Nanobody replacements at a helical site on an ArnR1-like protein

A valine on a helix, flanked by a leucine, an arginine and a glutamate, formed the centre of the site. The target was an ArnR1-like winged helix-turn-helix domain-containing protein from Peptococcaceae bacterium BRH_c8a, and the binder was a nanobody, numbered sequentially along its chain. All structures were computer models, and all outcomes were predicted from them rather than measured.

Target sequence: MACINPDGTLTRPGRSILEAMRQPAPLNQVSTGSGVPLYRVRSVIRELLVAELAYADGELYQVTEKGIEKLDS

Starting nanobody: QVQLQESGGGLVQPGGSLRLSCAASGSTSSIFAMGWYRQVPGKERELVATILDTGRTLFADSARGRFTISRGNAKNTVYLQMNNLKPEDTAVYYCWSYYDAGGVRRTWGQGTQVTVSS

Co-folded model of the target and the binder:
Amino acid sequence: MACINPDGTLTRPGRSILEAMRQPAPLNQVSTGSGVPLYRVRSVIRELLVAELAYADGELYQVTEKGIEKLDS
Amino acid sequence: QVQLQESGGGLVQPGGSLRLSCAASGSTSSIFAMGWYRQVPGKERELVATILDTGRTLFADSARGRFTISRGNAKNTVYLQMNNLKPEDTAVYYCWSYYDAGGVRRTWGQGTQVTVSS
């Protein structure tokens, strides 16, 4: 499940998930807030972490500054 | 826990090629991504390339088209093939991994020096 299109823009699931974690949130709240089922959130968030668009702090996830730049573009 | 060991760095002329290797040990079945950062002393590290357990790859713009990333047959080793090397590719290259051990964790190796110079 891709979170970034080949042209560097966010996919719809990637965007929805990043929007849901502008503030620190656990994965279940990211799922609820994004409207994306939890199993897809778990898959997409791994891509966001490796792309440095999100980071994890314990059980909480949050968009990075780079991720905010992607959201605003 | 996951431990990483890089190898393959060295001195190469501009236009040359190098292949970096990263061997993972420990709880390797929990790894979901491996990749490479590079760092020039005094500067922030730069993401270079990533390969996920799905086989999907991601590249920085500076690496796209010149570098490829792959996994070995046992999937405990990742390779970074660097072609058409330029002086600006000179850096310490660090292998890193993300793995799940009761939560997402990240680790990286000790680094291997790549120097591109005439």

Each variant was built on and compared with the incumbent, the best design up to that point. All replacements were in the binder.

T50L/R56K altered CDR2, where Thr50 lay against target Val50, and Arg56 touched target Ala2, hydrogen-bonded to the Ile4 backbone and formed a salt bridge with Glu47. The pair likely left complex formation unaffected. Leu50 kept the valine contact, while Lys56 touched only target Met1, suggesting that the arginine's polar bonds were dispensable.

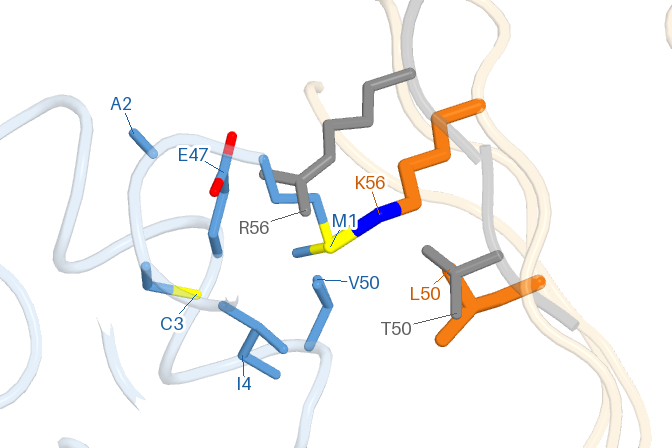
T50L/R56K near target Met1, Ile4, Glu47 and Val50, with old side chains gray, new ones orange and target residues blue. Throughout, dashed lines are the polar contacts of just the one model drawn; only those that persist from model to model count as bonds in the text.

Y98L/D100E changed CDR3, where Tyr98 rested on target Leu49 and Val50, and Asp100 paired with target Arg46. Predicted binding was about the same. Both sets of contacts survived, so a leucine and a longer acid seemed adequate substitutes.

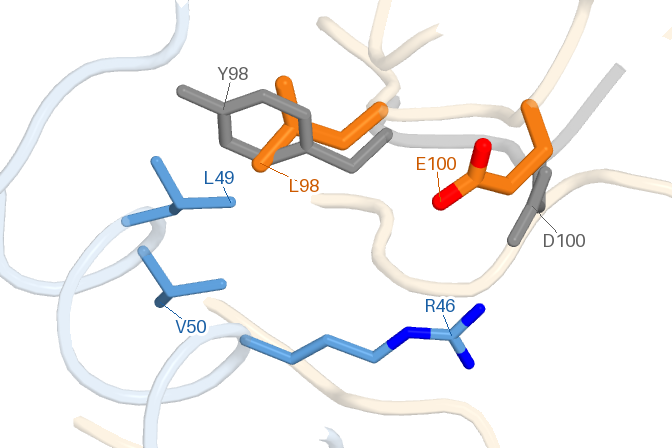
Y98L/D100E beside target Arg46, Leu49 and Val50.

F32V/Y98V shrank Tyr98 and CDR1's Phe32, which lay against target Arg46. The target was expected to be bound less well than by the incumbent. No reliable pose emerged; two short valines may have been unable to cover what the rings had.

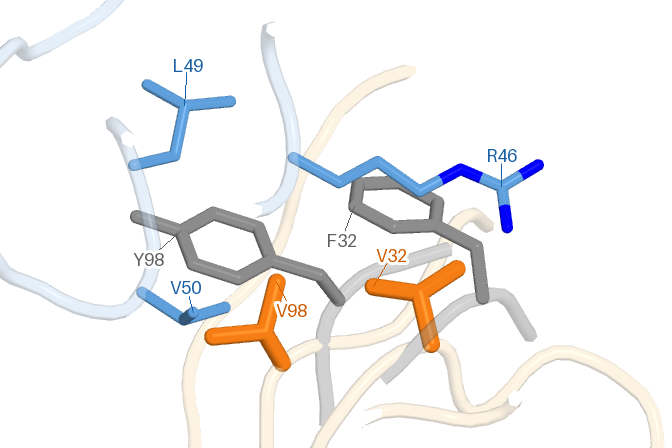
F32V/Y98V with target Arg46, Leu49 and Val50.

L52M/Y98N replaced Tyr98 and CDR2's Leu52, which contacted target Glu47 and Val50. In silico, this looked like a wash. Met52 additionally reached target Arg46, while Asn98 only grazed Leu49, so a gain may have offset a loss.

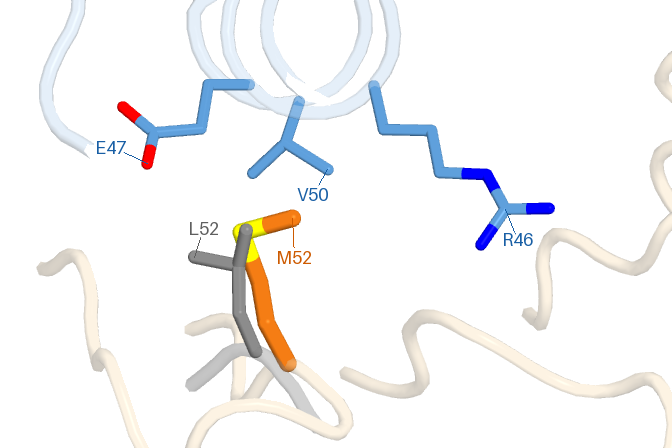
L52M against target Arg46, Glu47 and Val50.

F32Y/A33W added a hydroxyl to the ring on target Arg46 and enlarged Ala33, which skimmed target Val50. The modelled complex was strongly destabilized. The binder could not be placed with confidence, perhaps because tryptophan needed far more room than alanine had left.

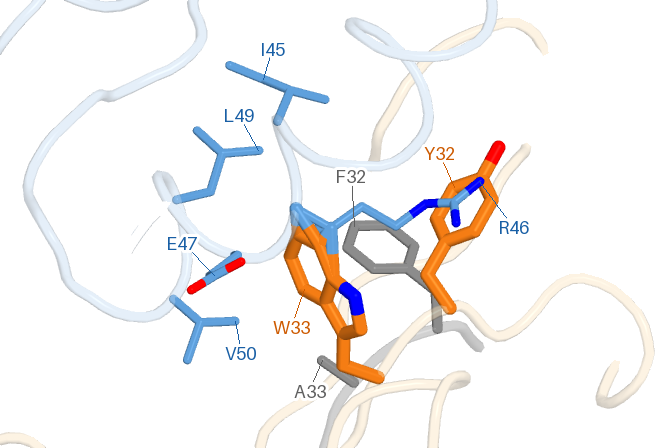
F32Y/A33W near target Arg46, Leu49 and Val50.

A33W/Y98L combined that tryptophan with leucine at Tyr98, the partner of target Leu49 and Val50. The variant was predicted to lose much of its affinity, and its pose was uncertain. Since Y98L had been tolerated earlier, crowding by Trp33 was the likelier cause.

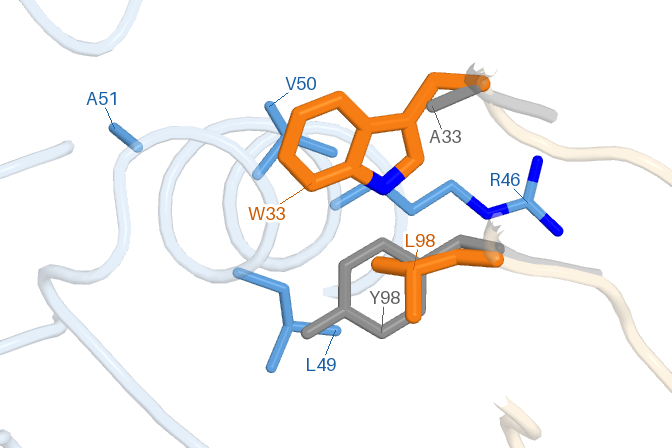
A33W/Y98L laid onto the earlier design's pose, with target Arg46, Leu49 and Val50.

F32I/D100Q changed both the ring and the acid that met target Arg46. The pair likely disfavored complex formation. No dependable pose was found, plausibly because the arginine lost a flat packing surface and a countercharge together.

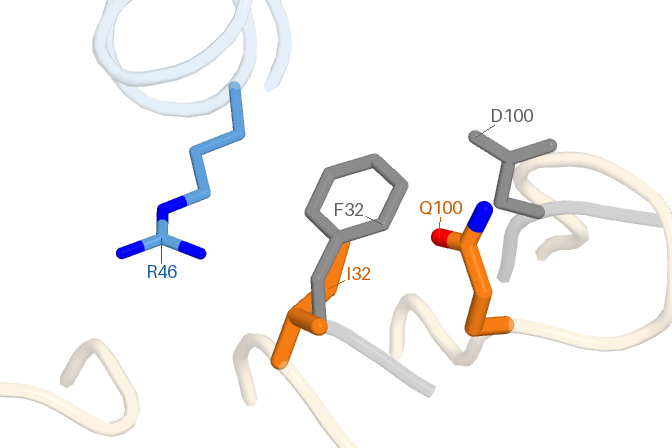
F32I/D100Q around target Arg46.

F32Y/Y98F added a hydroxyl to the ring on target Arg46 and removed one from the ring on target Leu49 and Val50. Predicted binding suffered, and the pose was unresolved. Position 98 had accepted larger changes, which cast suspicion on Tyr32.

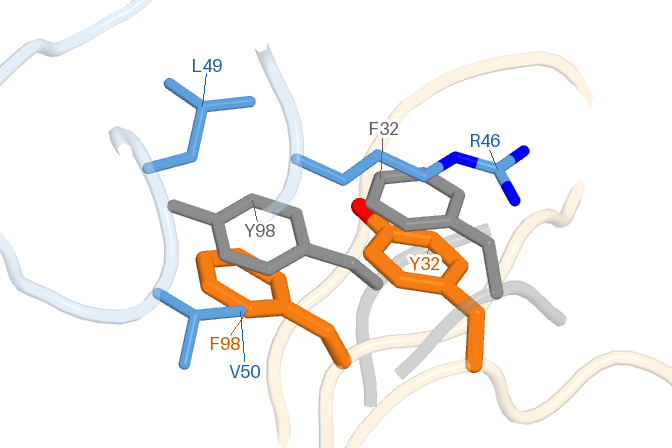
F32Y/Y98F with target Arg46, Leu49 and Val50.

F32R/V104L replaced Phe32, on target Arg46, and CDR3's Val104, on target Leu49. The target was expected to be held more weakly. The model settled on no clear pose; repulsion between arginines was possible, though Leu104 could also have contributed.

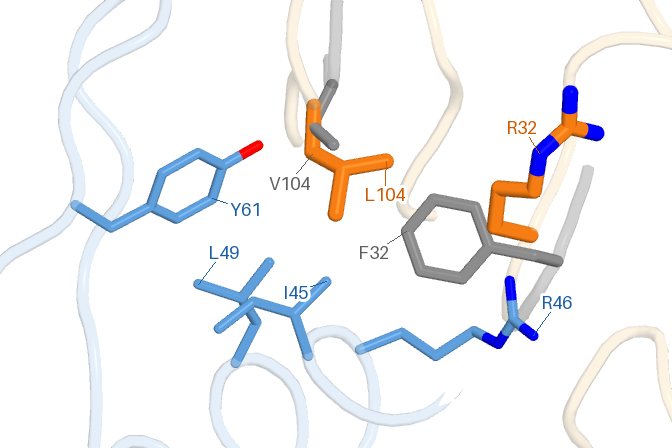
F32R/V104L near target Arg46, Leu49 and Tyr61.

Y98K/D100Y exchanged the ring on target Leu49 and Val50 and the acid paired with target Arg46. Computationally, it looked like a downgrade. There was no trustworthy pose, perhaps because a positive charge arrived near the arginine just as its acidic partner was removed.

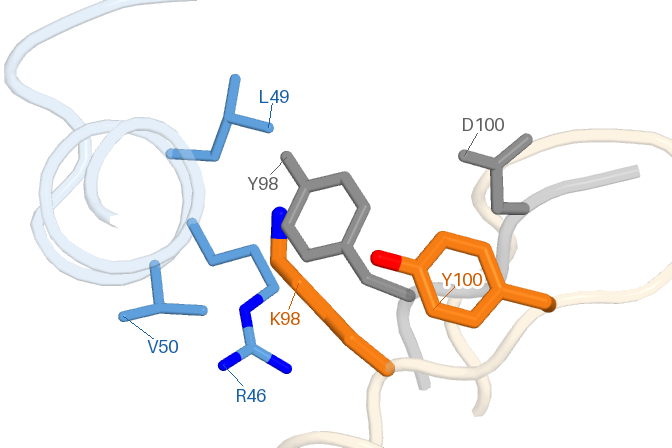
Y98K/D100Y beside target Arg46, Leu49 and Val50.

R56M/D100E replaced Arg56, which bridged the target's N-terminus and Glu47, and lengthened the acid facing target Arg46. The modelled complex was greatly stabilized, and this variant became the incumbent. Met56 lay against target Met1 and Glu47, Glu100 kept the salt bridge, and binder Val104 gained target Ala56. The earlier neutral result with D100E pointed toward nonpolar packing by Met56, although neither replacement was tested alone.

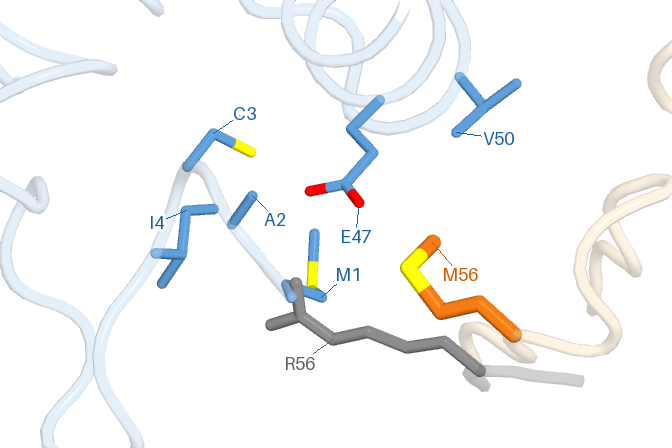
R56M near target Met1, Ala2, Ile4 and Glu47.

F32Y/L58T altered Phe32, on target Arg46, and CDR2's Leu58, which now rested on target Ala51. A large loss of affinity was predicted, with no credible pose. Tyr32 again accompanied a decline, and the smaller, polar Thr58 may also have uncovered a hydrophobic patch.

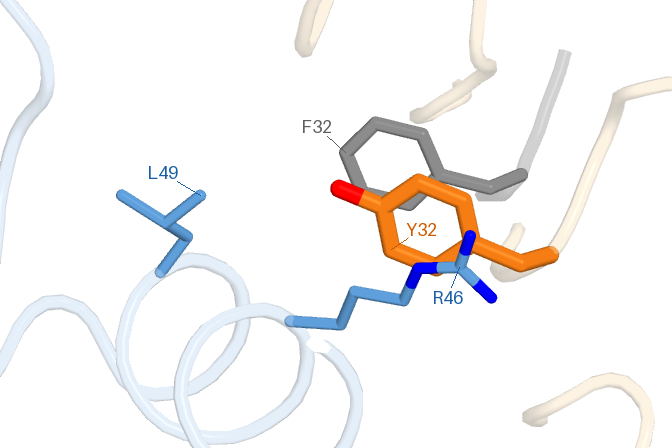
F32Y with target Arg46 and Leu49.

L52M/R106E changed Leu52, now touching only target Val50, and CDR3's Arg106, which had no persistent target contact. The pair likely favored complex formation and was carried forward. Met52 spanned target Arg46, Glu47 and Val50, and Glu100 added packing on Arg46, although binder Asp53 lost the salt bridge it had been making with that arginine. Broader coverage of the helix may have helped, but an indirect effect of Glu106, still without steady contact, could not be excluded.

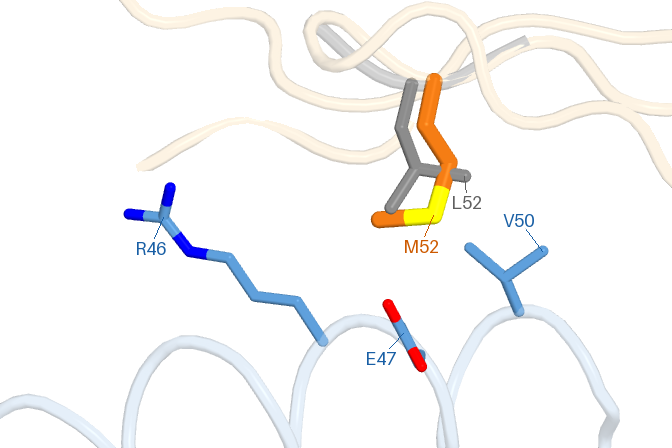
L52M beside target Arg46, Glu47 and Val50.

Y98L/G103I replaced Tyr98, on target Leu49 and Val50, and CDR3's Gly103, which brushed target Gly58. Predicted binding improved, giving a new incumbent. Leu98 touched its partners only lightly, but Ile103 settled against the target loop at Gly58 and Glu59, and binder Asp53 regained its salt bridge with Arg46. Given the earlier tolerance of Y98L, the added loop contact was the more plausible source of the gain.

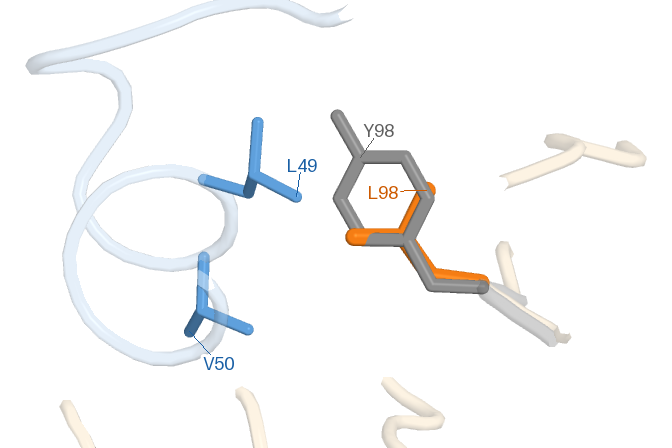
Y98L next to target Leu49 and Val50.

I103R/V104I altered Ile103, on that loop, and Val104, which now contacted target Leu49, Ala56 and Tyr61. The target was expected to be bound less tightly than by the incumbent. Arg103 lost target Glu59 despite their opposite charges, Ile104 lost Ala56, and the Asp53 salt bridge disappeared. Close fit seemed to matter more here than charge or added bulk.

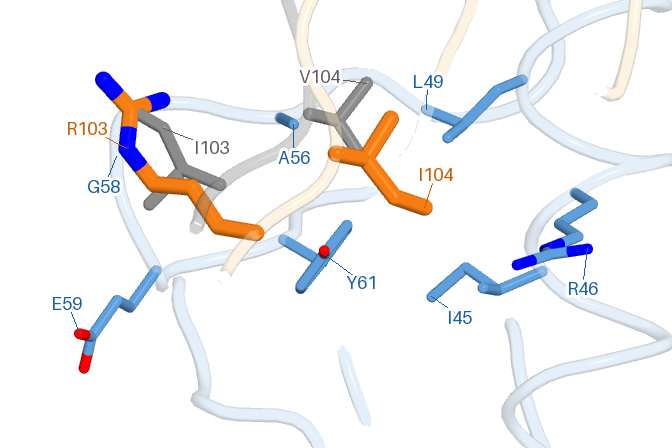
I103R/V104I among target Leu49, Ala56, Gly58, Glu59 and Tyr61.

T50Y/E100W put aromatic rings in place of Thr50, on target Val50, and Glu100, the partner of target Arg46. In silico, this looked like a severe downgrade. No convincing pose remained; crowding at the valine, loss of the salt bridge or both could have been responsible.

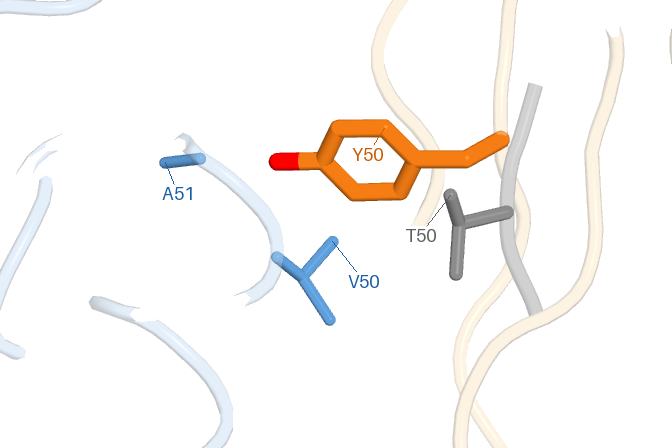
T50Y near target Val50 and Ala51.

E100D/I103G restored the starting residues opposite target Arg46 and the Gly58–Glu59 loop. The modelled complex was destabilized. Asp100 kept the salt bridge but not the packing, Gly103 made no lasting contact, and Asp53 again lost Arg46. The longer side chains apparently supplied useful reach, though their shares could not be separated.

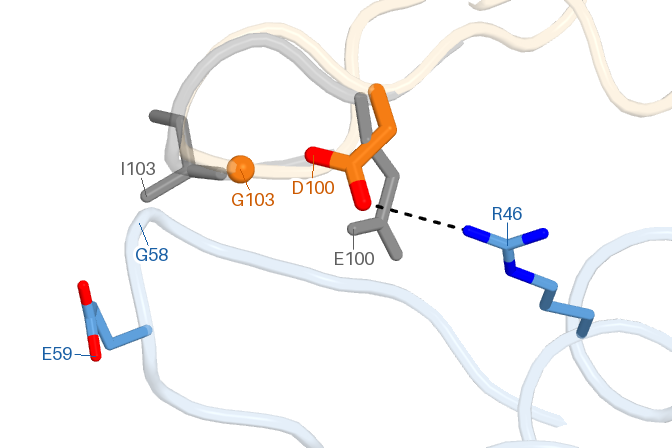
E100D/I103G with target Arg46, Gly58 and Glu59.

L98I/E100S changed Leu98, in light contact with target Leu49 and Val50, and Glu100, which both leaned on and paired with target Arg46. Affinity was predicted to fall sharply. Ile98 packed against Leu49, but Ser100 scarcely reached Arg46; binder Met56 also lost target Met1, and Ile103 lost Glu59. Removing the salt bridge probably loosened the wider interface.

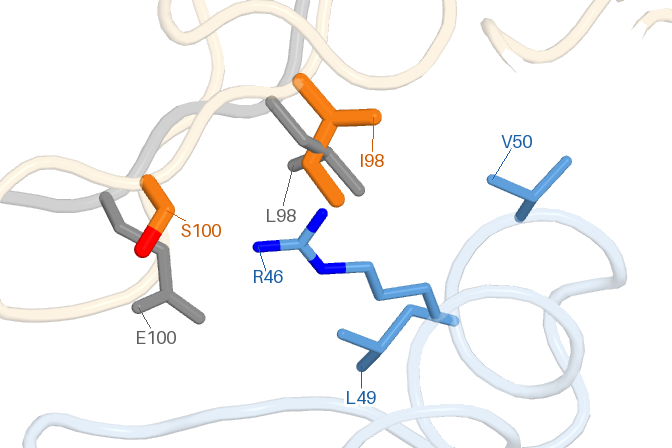
L98I/E100S beside target Arg46, Leu49 and Val50.

The best design overall carried L52M/R56M/Y98L/D100E/G103I/R106E. It was predicted to bind far better than the starting nanobody, with a confidently modelled interface.

Best design: QVQLQESGGGLVQPGGSLRLSCAASGSTSSIFAMGWYRQVPGKERELVATIMDTGMTLFADSARGRFTISRGNAKNTVYLQMNNLKPEDTAVYYCWSLYEAGIVRETWGQGTQVTVSS

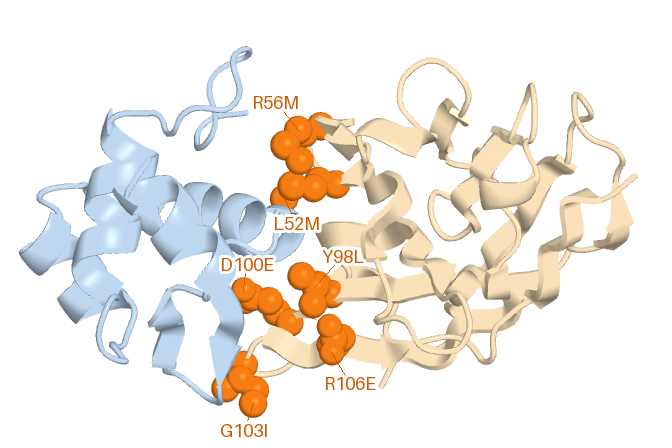
The whole final complex, with the target pale blue, the binder pale orange and side chains that differ from the start as orange spheres.

The predictions favored a binder that surrounded target Arg46 with a phenylalanine at position 32 and acids at 53 and 100, preferably glutamate at 100. Target Val50 was enclosed by binder Thr50, Met52, Leu58 and Trp96, while framework Tyr37 hydrogen-bonded to target Glu52. Flexible, nonpolar methionines at 52 and 56 covered target Glu47, with Met56 extending to Met1. At the edge of the site, the favored residues were isoleucine at 103, against the target's Gly58–Glu59 loop, and valine at 104, against Leu49, Ala56 and Tyr61. Position 98 was more permissive, accepting tyrosine, leucine or asparagine.

The predictions argued against replacing Phe32, even with tyrosine, removing the acid at 100, or placing large rings at 33 or 50. Because replacements were always tested in pairs, these preferences remained inferences, best supported where the same outcome recurred with different partners.